Q: The target is the KEOPS complex Pcc1-like subunit, with this sequence: MTEIAVEYAAGNRLRSEAETARRLIDAYLGDRPDVDRVTLSPSGESVFCVSVEGDRIWCTDTREWIDSMEAVTAARRRLSELS

The starting antibody Fv, with its heavy chain (HC) and light chain (LC) each numbered sequentially, is: VH: QVQLVQSGAEVKKPGSSVKVSCKASGGTFSNNKFGWVRQAPGQGLEWVGSVSRRSGYTNYARKFQGRVTITADKSSNIAYMELTSLRFEDTAVYYCARIQSKQAKPSDLHLQFDIDVWGQGTTVTVSS VL: QSALTQPPSASGSPGQSVTISCTGTYNDLVGGGLFSWYQQHAGKVPKLMIFEVDKRNSGVPDRFSGSKSGNTASLTVSGLQAEDEADYYCSSFNILDMKFVFGGGTKLTVL

This is the structural model for those sequences.
Amino acid sequence: MTEIAVEYAAGNRLRSEAETARRLIDAYLGDRPDVDRVTLSPSGESVFCVSVEGDRIWCTDTREWIDSMEAVTAARRRLSELS
Amino acid sequence: QVQLVQSGAEVKKPGSSVKVSCKASGGTFSNNKFGWVRQAPGQGLEWVGSVSRRSGYTNYARKFQGRVTITADKSSNIAYMELTSLRFEDTAVYYCARIQSKQAKPSDLHLQFDIDVWGQGTTVTVSS
Amino acid sequence: QSALTQPPSASGSPGQSVTISCTGTYNDLVGGGLFSWYQQHAGKVPKLMIFEVDKRNSGVPDRFSGSKSGNTASLTVSGLQAEDEADYYCSSFNILDMKFVFGGGTKLTVL
């Protein structure tokens, strides 16, 4: 069972974008038998990343639009590697 | 009007490497993804792979995994494709491609991408 | 790499309509099997003609139309003209892999 987390710098603007990414990942990957949960993880670092079992497998620049579907793709690839 | 200008033709020996550049000019769309498509003589279009400018995340066709590296410079609008361990069957025209979603709003889910701009192509010939 | 099947050739006389098919399997997770069509004249770079199944790209004449039924997309060229002679490629985008898939191409010959 695998945990997926959206890790983001604490702040109003990034929390909303992080929740959008979390919902999207959950919608596409959350029902898989190998996925336990999809969570938010606020961070003191200036990051926006997706982690699988604590390993950051995708990070992005947040000064422009955030491609949440790219995050899903990256998480899906990692899950395939673990199975 | 966005244009993609690629580096010039290359003649290479088997076993060597090639690095093709692609410079975007004339504007930038919100999801600056660069891709590469090749076409061997008399053959169809074949996907090579892509890179996201904002994240550096890459997607390579399985056939090229381990031999291709695609990168993008965040500040200069230049993308690169490097293909190593060249074989005779790598002889092809290599097109740079701008990959764009038609969704305009940052909050929209970007579910479909297309190639809306093609570079002029770079002919790579692998010959002994 | 082709998961999309196109006929290798199609032909028609000037003024007629020709339909090129493109059949594949698309994962139903995102986008619902959206297809695009590219035109390539001999010696030229490809050009996006149709996107999102049936939307014409800027500058594409309205005699080019797209449609879909199930997992089969169709490109119809009506009022066929000599300049329509080209190779036509369908494509789809696999959103889960962030990869394009191209059909093998159809050479359209105008009598």
């Amino acid at each position: 069972m695998t945990e997926i987390a959206v890790e983001y710098a604490a702040g109003n603007r990034l929390r909303s974008e992080a929740e959008t990414a979390r919902r999207l990942i959950d919608a596409y990957l959350g029902d898989r038998p190998d996925v336990d949960r999809v969570t938010l993880s606020p961070s003191g670092e200036s990051v926006f990343c997706v982690s699988v079992e604590g390993d950051r497998i995708w990070c992005t620049d947040t000064r422009e639009w955030i491609d949440s579907m790219e995050a899903v793709t990256a998480a899906r690839r990692r899950l395939s590697e673990l199975s | 009007q966005v244009q993609l200008v690629q580096s010039g033709a290359e003649v290479k020996k088997p076993g060597s490497s090639v690095k093709v550049s692609c410079k975007a000019s004339g504007g930038t769309f919100s999801n600056n993804k660069f891709g590469w498509v090749r076409q061997a003589p008399g053959q169809g279009l074949e996907w090579v792979g892509s890179v996201s400018r904002r994240s550096g995340y890459t997607n390579y066709a399985r056939k090229f995994q381990g031999r291709v590296t695609i990168t993008a410079d965040k500040s200069s609008n230049i993308a690169y494709m490097e293909l190593t361990s060249l074989r005779f069957e790598d002889t092809a025209v290599y097109y740079c491609a701008r990959i764009q979603s038609k969704q305009a709003k940052p909050s929209d889910l970007h579910l479909q991408f297309d190639i809306d701009v093609w570079g002029q192509g770079t002919t790579v010939t692998v010959s002994s | 790499q082709s998961a999309l099947t196109q006929p290798p050739s199609a032909s028609g006389s000037p003024g007629q309509s020709v339909t090129i098919s493109c059949t594949g399997t698309y994962n139903d997770l995102v986008g619902g099997g959206l297809f695009s069509w590219y035109q390539q004249h001999a010696g030229k770079v490809p050009k996006l003609m149709i996107f999102e199944v049936d939307k014409r790209n800027s500058g594409v004449p309205d005699r080019f139309s797209g449609s879909k039924s199930g997992n089969t997309a169709s490109l119809t060229v009506s009022g066929l003209q000599a300049e329509d002679e080209a190779d036509y490629y369908c494509s789809s985008f696999n959103i889960l892999d962030m990869k394009f898939v191209f059909g093998g191409g159809t050479k359209l010959t105008v009598l």

A: All structures and outcomes here are computed, so any verdict describes a predicted interface that no experiment has checked.

Q: What does HC Ser55Thr do in CDR-H2?

A: The starting design, which serves as the reference, has no reliable pose, so Ser55 has no known contacts. The threonine design is inferior by the score. It keeps the hydroxyl and adds a methyl group, but its placement is just as uncertain.

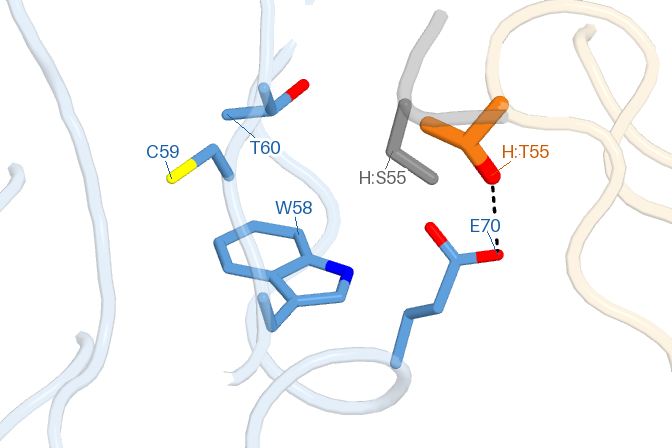
HC Ser55Thr near target Trp58, Thr60 and Glu70, with the old side chain gray, the new one orange and target residues blue. Here and below, any dashes link polar atoms that lie close in one sampled model; only those that persist from model to model count as bonds in the text.

Q: What about LC Leu96Lys together with LC Asp97Glu?

A: Neither CDR-L3 residue has a dependable contact in the reference. By the score, the pair is inferior. One substitution puts a charge in place of a hydrophobic group and the other lengthens an acid, but no clear pose emerges and their effects cannot be separated.

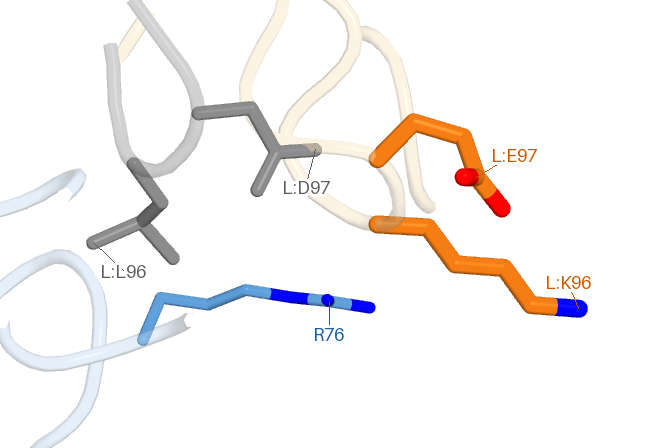
LC Leu96Lys and Asp97Glu near target Arg76, with the old binder laid onto the new pose.

Q: And LC Asp97Thr on its own?

A: The aspartate has no established partner, and replacing it gives an inferior design by the score. Threonine removes the negative charge, though the pose stays too uncertain to show whether that matters.

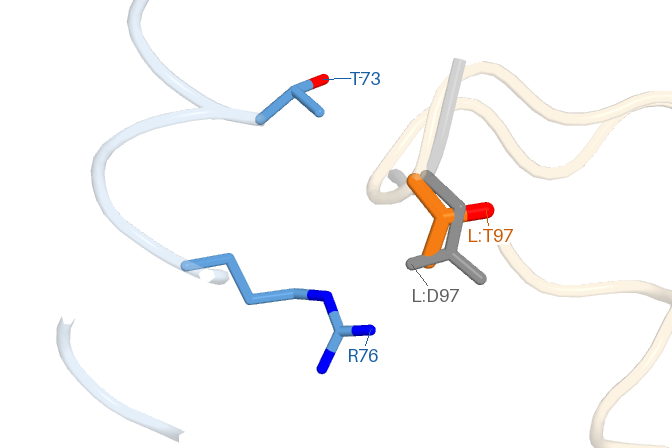
LC Asp97Thr near target Thr73 and Arg76.

Q: How does HC Tyr57Leu fare?

A: What this CDR-H2 tyrosine touches in the reference is unresolved. Leucine comes out inferior by the score. It gives up an aromatic ring and a hydroxyl, but with no trustworthy pose, contacts offer no explanation.

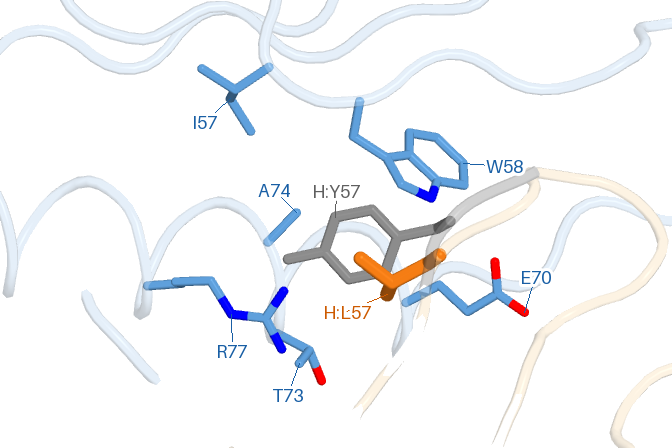
HC Tyr57Leu near target Trp58, Glu70, Ala74 and Arg77.

Q: What happens with LC Asp97Leu?

A: Starting from the same unplaced aspartate, this design is inferior by the score and also lacks a settled pose. Neither a small polar residue nor a hydrophobic one has helped here, which tentatively suggests a preference for aspartate.

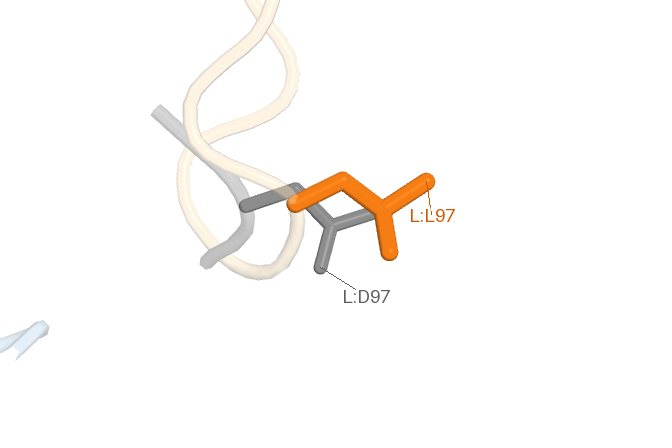
LC Asp97Leu, with the old binder laid onto the new pose and no target residue close enough to draw.

Q: What of LC Ile95Leu, also in CDR-L3?

A: Ile95 cannot be assigned contacts in the reference. Its isomer proves inferior by the score. Only the branching of the side chain differs, and the pose remains too doubtful to say why that counts.

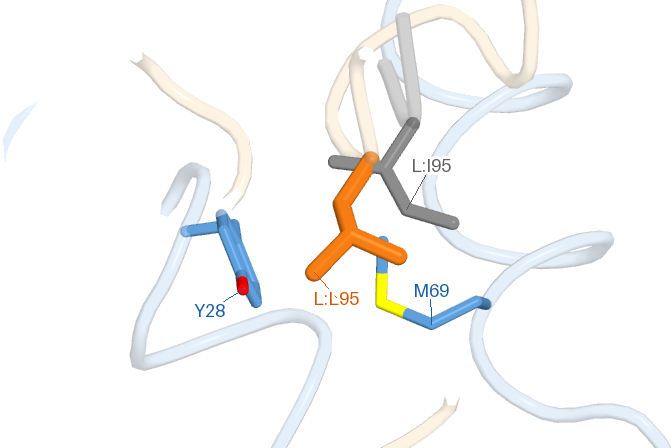
LC Ile95Leu near target Tyr28 and Met69.

Q: What does HC Phe113Tyr do in CDR-H3?

A: The phenylalanine has no defined contacts. The tyrosine design is superior by the score and becomes the reference. A credible pose now appears, with Tyr113 hydrogen bonding to Asp67 in a target loop. The added hydroxyl is the only chemical difference, so its pairing with that carboxylate plausibly helps fix the antibody in place.

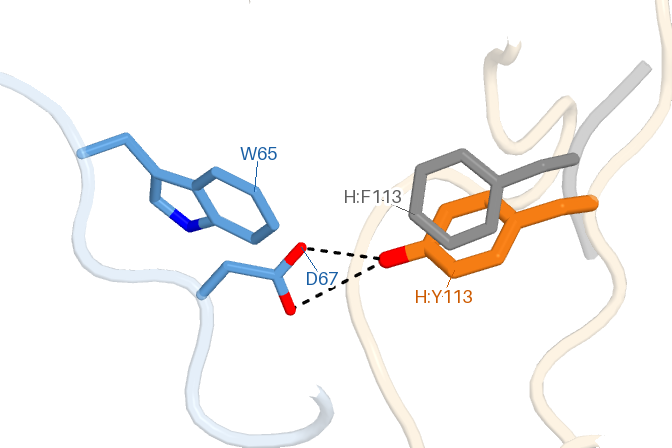
HC Phe113Tyr near target Trp65 and Asp67.

Q: With Tyr113 in place, how does LC Leu96Tyr do?

A: Leu96 rests against the target's helical residues Tyr28 and Arg76, and its backbone hydrogen bonds to target Thr73. By the score, tyrosine is inferior. The pose becomes uncertain again, perhaps because a long, rigid ring fits poorly where leucine sits.

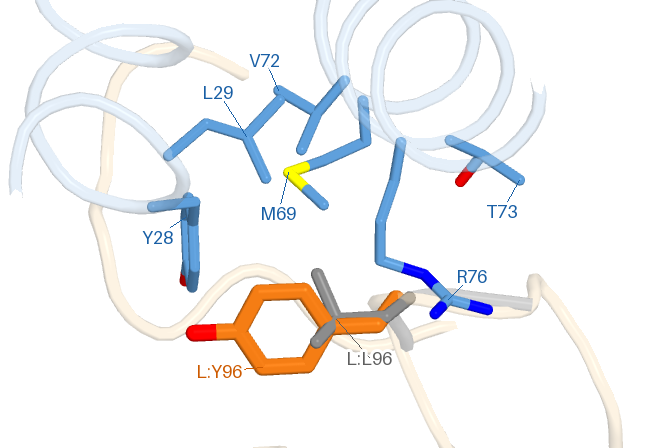
LC Leu96Tyr near target Tyr28, Thr73 and Arg76.

Q: And HC Ser55Tyr?

A: In the reference, Ser55 lies against Thr60 on a target strand and hydrogen bonds to Glu70 on a target helix. This design is far inferior by the score. No reliable pose survives. The ring is probably too bulky for the spot, and its hydroxyl would sit much farther from the backbone than serine's.

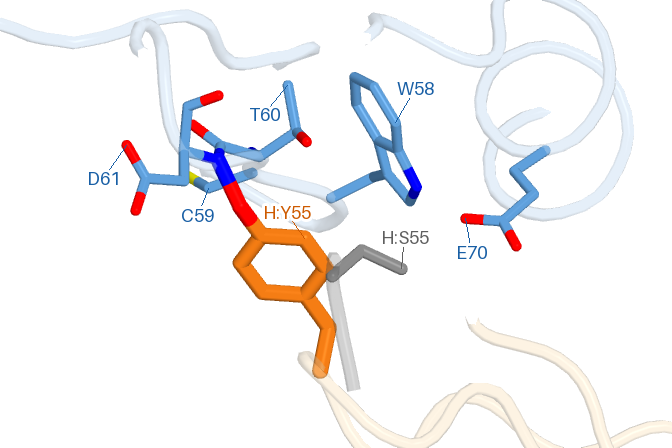
HC Ser55Tyr near target Trp58, Thr60 and Glu70.

Q: What about its CDR-H2 neighbor, with HC Arg54Asn?

A: Arg54 reaches along a target loop, packing and forming a salt bridge with Glu64, hydrogen bonding to the Trp65 backbone, and making a backbone-to-backbone hydrogen bond with Asp61. Asparagine is far superior by the score and is carried forward. It keeps the Glu64 packing and the bond to Trp65, while the other two interactions are not seen here. Those contacts do not explain the gain, though a short amide may hold the loop with less flexibility to give up.

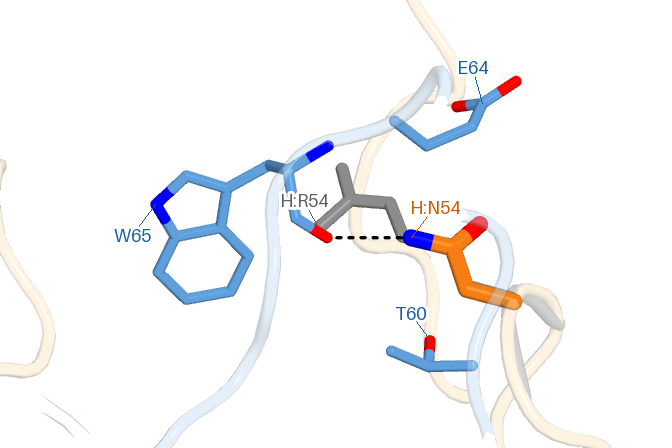
HC Arg54Asn near target Thr60, Glu64 and Trp65.

Q: How do HC Ala104Arg and HC Gln112Ser fare together?

A: In CDR-H3, Ala104 only grazes target Trp65, and Gln112 has no lasting contact. The pair is superior by the score, so both join the reference. Arg104 packs against Trp65, while Ser112 finds no steady partner. HC Tyr113 also gains packing on target Asp67, and HC Leu109 loses a backbone hydrogen bond to target Tyr28. Arginine's long side chain suits a tryptophan ring, but neither substitution can be credited alone.

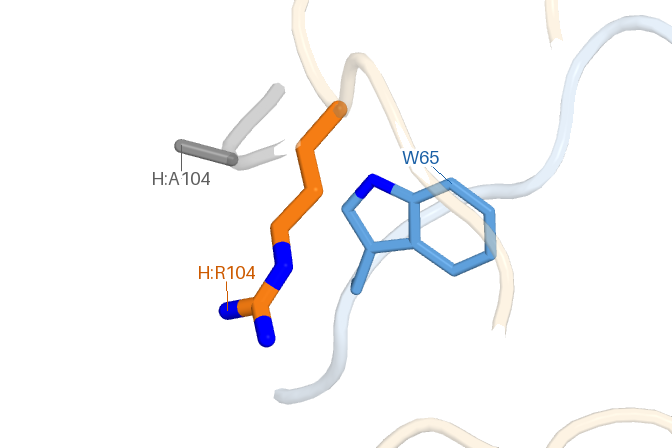
HC Ala104Arg near target Trp65, with the old binder laid onto the new pose.

Q: What follows from HC Pro106Asn with HC Tyr113Phe?

A: Pro106, in CDR-H3, brushes Thr20 on a target helix, while Tyr113 packs against and hydrogen bonds to target Asp67. By the score, the result is far inferior. Asn106 makes no steady contact, and Phe113 merely skims target Met69. HC Ser101 loses its packing on target Trp65, although HC Arg53 gains a salt bridge to target Glu64. Losing the hydroxyl is a likely cost, given the earlier single substitution at 113, but removing proline may also loosen the loop.

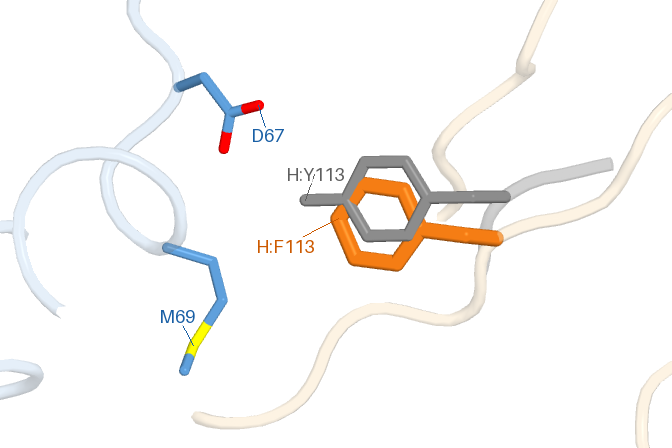
HC Tyr113Phe near target Asp67 and Met69.

Q: What does HC Leu111Tyr do?

A: This CDR-H3 leucine packs against target Met69. Tyrosine is superior by the score, making this design the reference. It keeps Met69 and also reaches target Leu24 and Trp65, while HC Ser55 gains packing on target Trp58. The larger ring seems to span a hydrophobic patch, formed by two helices and a loop, that leucine only partly covers.

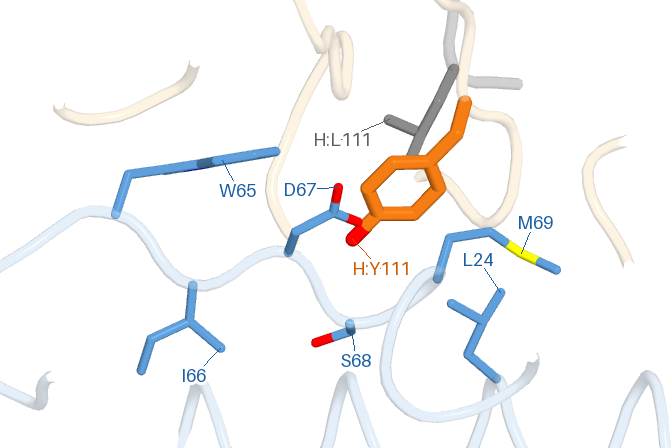
HC Leu111Tyr near target Leu24, Trp65 and Met69.

Q: How about HC Ser52Val with LC Ile95Val?

A: HC Ser52, in CDR-H2, hydrogen bonds to target Glu70. LC Ile95 packs against target Tyr28 and Met69, with a backbone hydrogen bond to Thr73. The design is far inferior by the score.

Val95 retains those contacts, but Val52 only presses against Glu70. HC Asn54 loses its Glu64 packing and its bonds to the Asp61 and Trp65 backbones, hydrogen bonding to Glu64 instead. HC Lys33 and Tyr111 gain packing on target Glu70 and Asp67, respectively. Putting a nonpolar group against a carboxylate may unsettle CDR-H2, although the two substitutions are not tested separately.

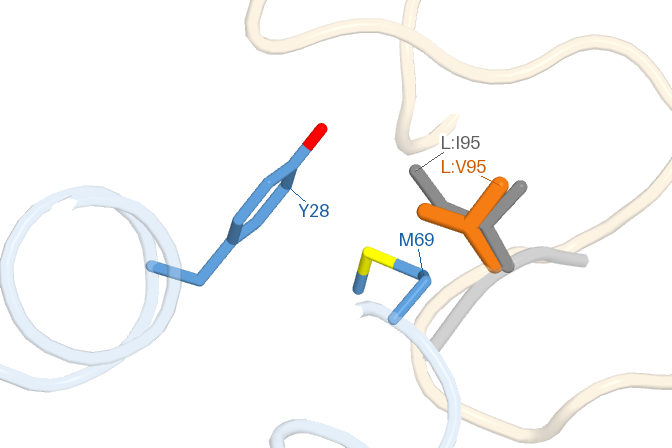
LC Ile95Val near target Tyr28 and Met69.

Q: What happens with HC Tyr57Glu?

A: Tyr57 lies against target Trp58, Glu70, Ala74 and Arg77, and hydrogen bonds to Arg77. Glutamate is inferior by the score. It forms a salt bridge with Arg77 but keeps packing only on Trp58. HC Lys33 gains packing on Glu70, and HC Asn54 loses its backbone bond to target Asp61. Since leucine also falls short here, the broad ring with a polar tip appears to matter more than charge or hydrophobicity alone.

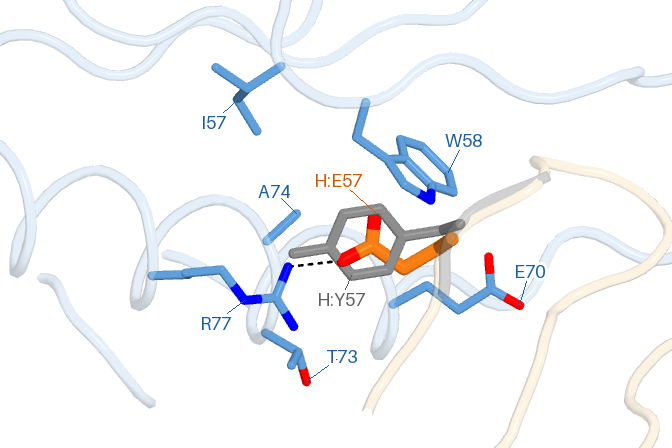
HC Tyr57Glu near target Trp58, Glu70, Ala74 and Arg77.

Q: And HC Ser55Val?

A: Ser55 now touches target Trp58 and Thr60 and hydrogen bonds to Glu70. By the score, valine is inferior. The packing remains, but the hydrogen bond disappears, as do HC Asn54's bonds to the target Asp61 and Trp65 backbones. Threonine and tyrosine both carry a hydroxyl and also fare worse than serine, so the site probably needs small size as well as a hydrogen-bond donor.

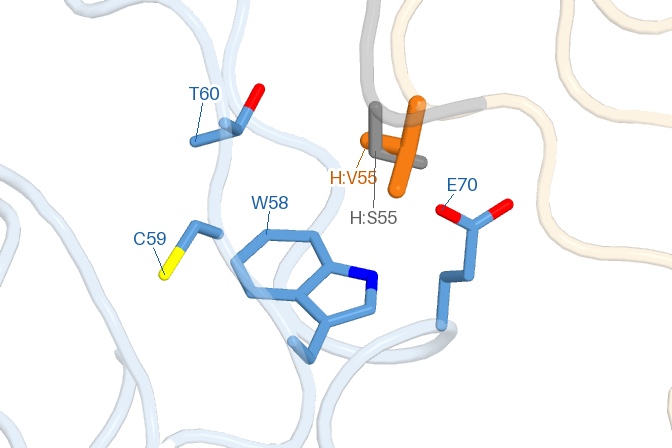
HC Ser55Val near target Trp58, Thr60 and Glu70.

Q: Which design is best overall?

A: It is the one carrying HC Arg54Asn, Ala104Arg, Leu111Tyr, Gln112Ser and Phe113Tyr, with the LC unchanged. It is far superior to the start by the score and has a confidently predicted interface. Its sequence is: VH: QVQLVQSGAEVKKPGSSVKVSCKASGGTFSNNKFGWVRQAPGQGLEWVGSVSRNSGYTNYARKFQGRVTITADKSSNIAYMELTSLRFEDTAVYYCARIQSKQRKPSDLHYSYDIDVWGQGTTVTVSS VL: QSALTQPPSASGSPGQSVTISCTGTYNDLVGGGLFSWYQQHAGKVPKLMIFEVDKRNSGVPDRFSGSKSGNTASLTVSGLQAEDEADYYCSSFNILDMKFVFGGGTKLTVL

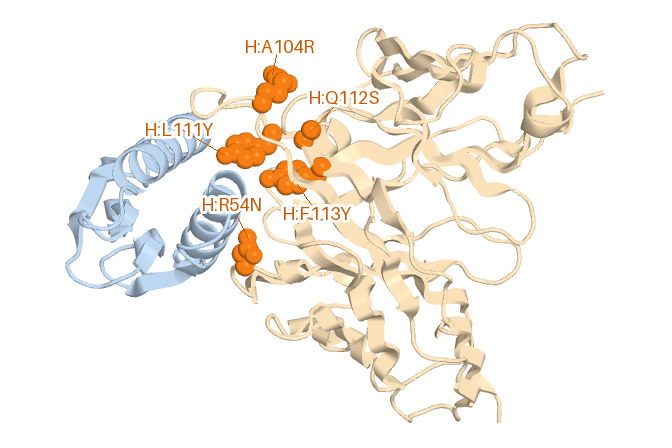
The whole final complex, with the target pale blue, the binder pale orange and side chains that differ from the start as orange spheres.

Q: What does this target want from a binder?

A: The predictions favor hydrogen-bond donors around its acidic residues. Target Asp67 takes the hydroxyl of HC Tyr113, Glu70 takes the small serines at HC 52 and 55, and HC Lys33 forms salt bridges with both. Along the target loop from Asp61 to Trp65, asparagine is favored over arginine at HC 54, with HC Arg53 pairing with Glu64 and framework HC Lys74 with Asp61.

They also favor tyrosine on the broader surfaces: HC 111 across target Leu24, Trp65 and Met69, and HC 57 between target Trp58 and Arg77. In CDR-L3, aliphatic LC Ile95 and Leu96 cover target Tyr28 and anchor their backbones to Thr73, while LC Asp97 pairs with target Arg76.

The predictions argue against enlarging HC Ser55, putting tyrosine at LC 96, giving up the tyrosine at HC 57, or removing the hydroxyls that meet target Asp67 and Glu70. A salt bridge alone is no assurance of tighter predicted binding, since the design that gains one at HC 57 fares worse and the design that gives one up at HC 54 fares far better.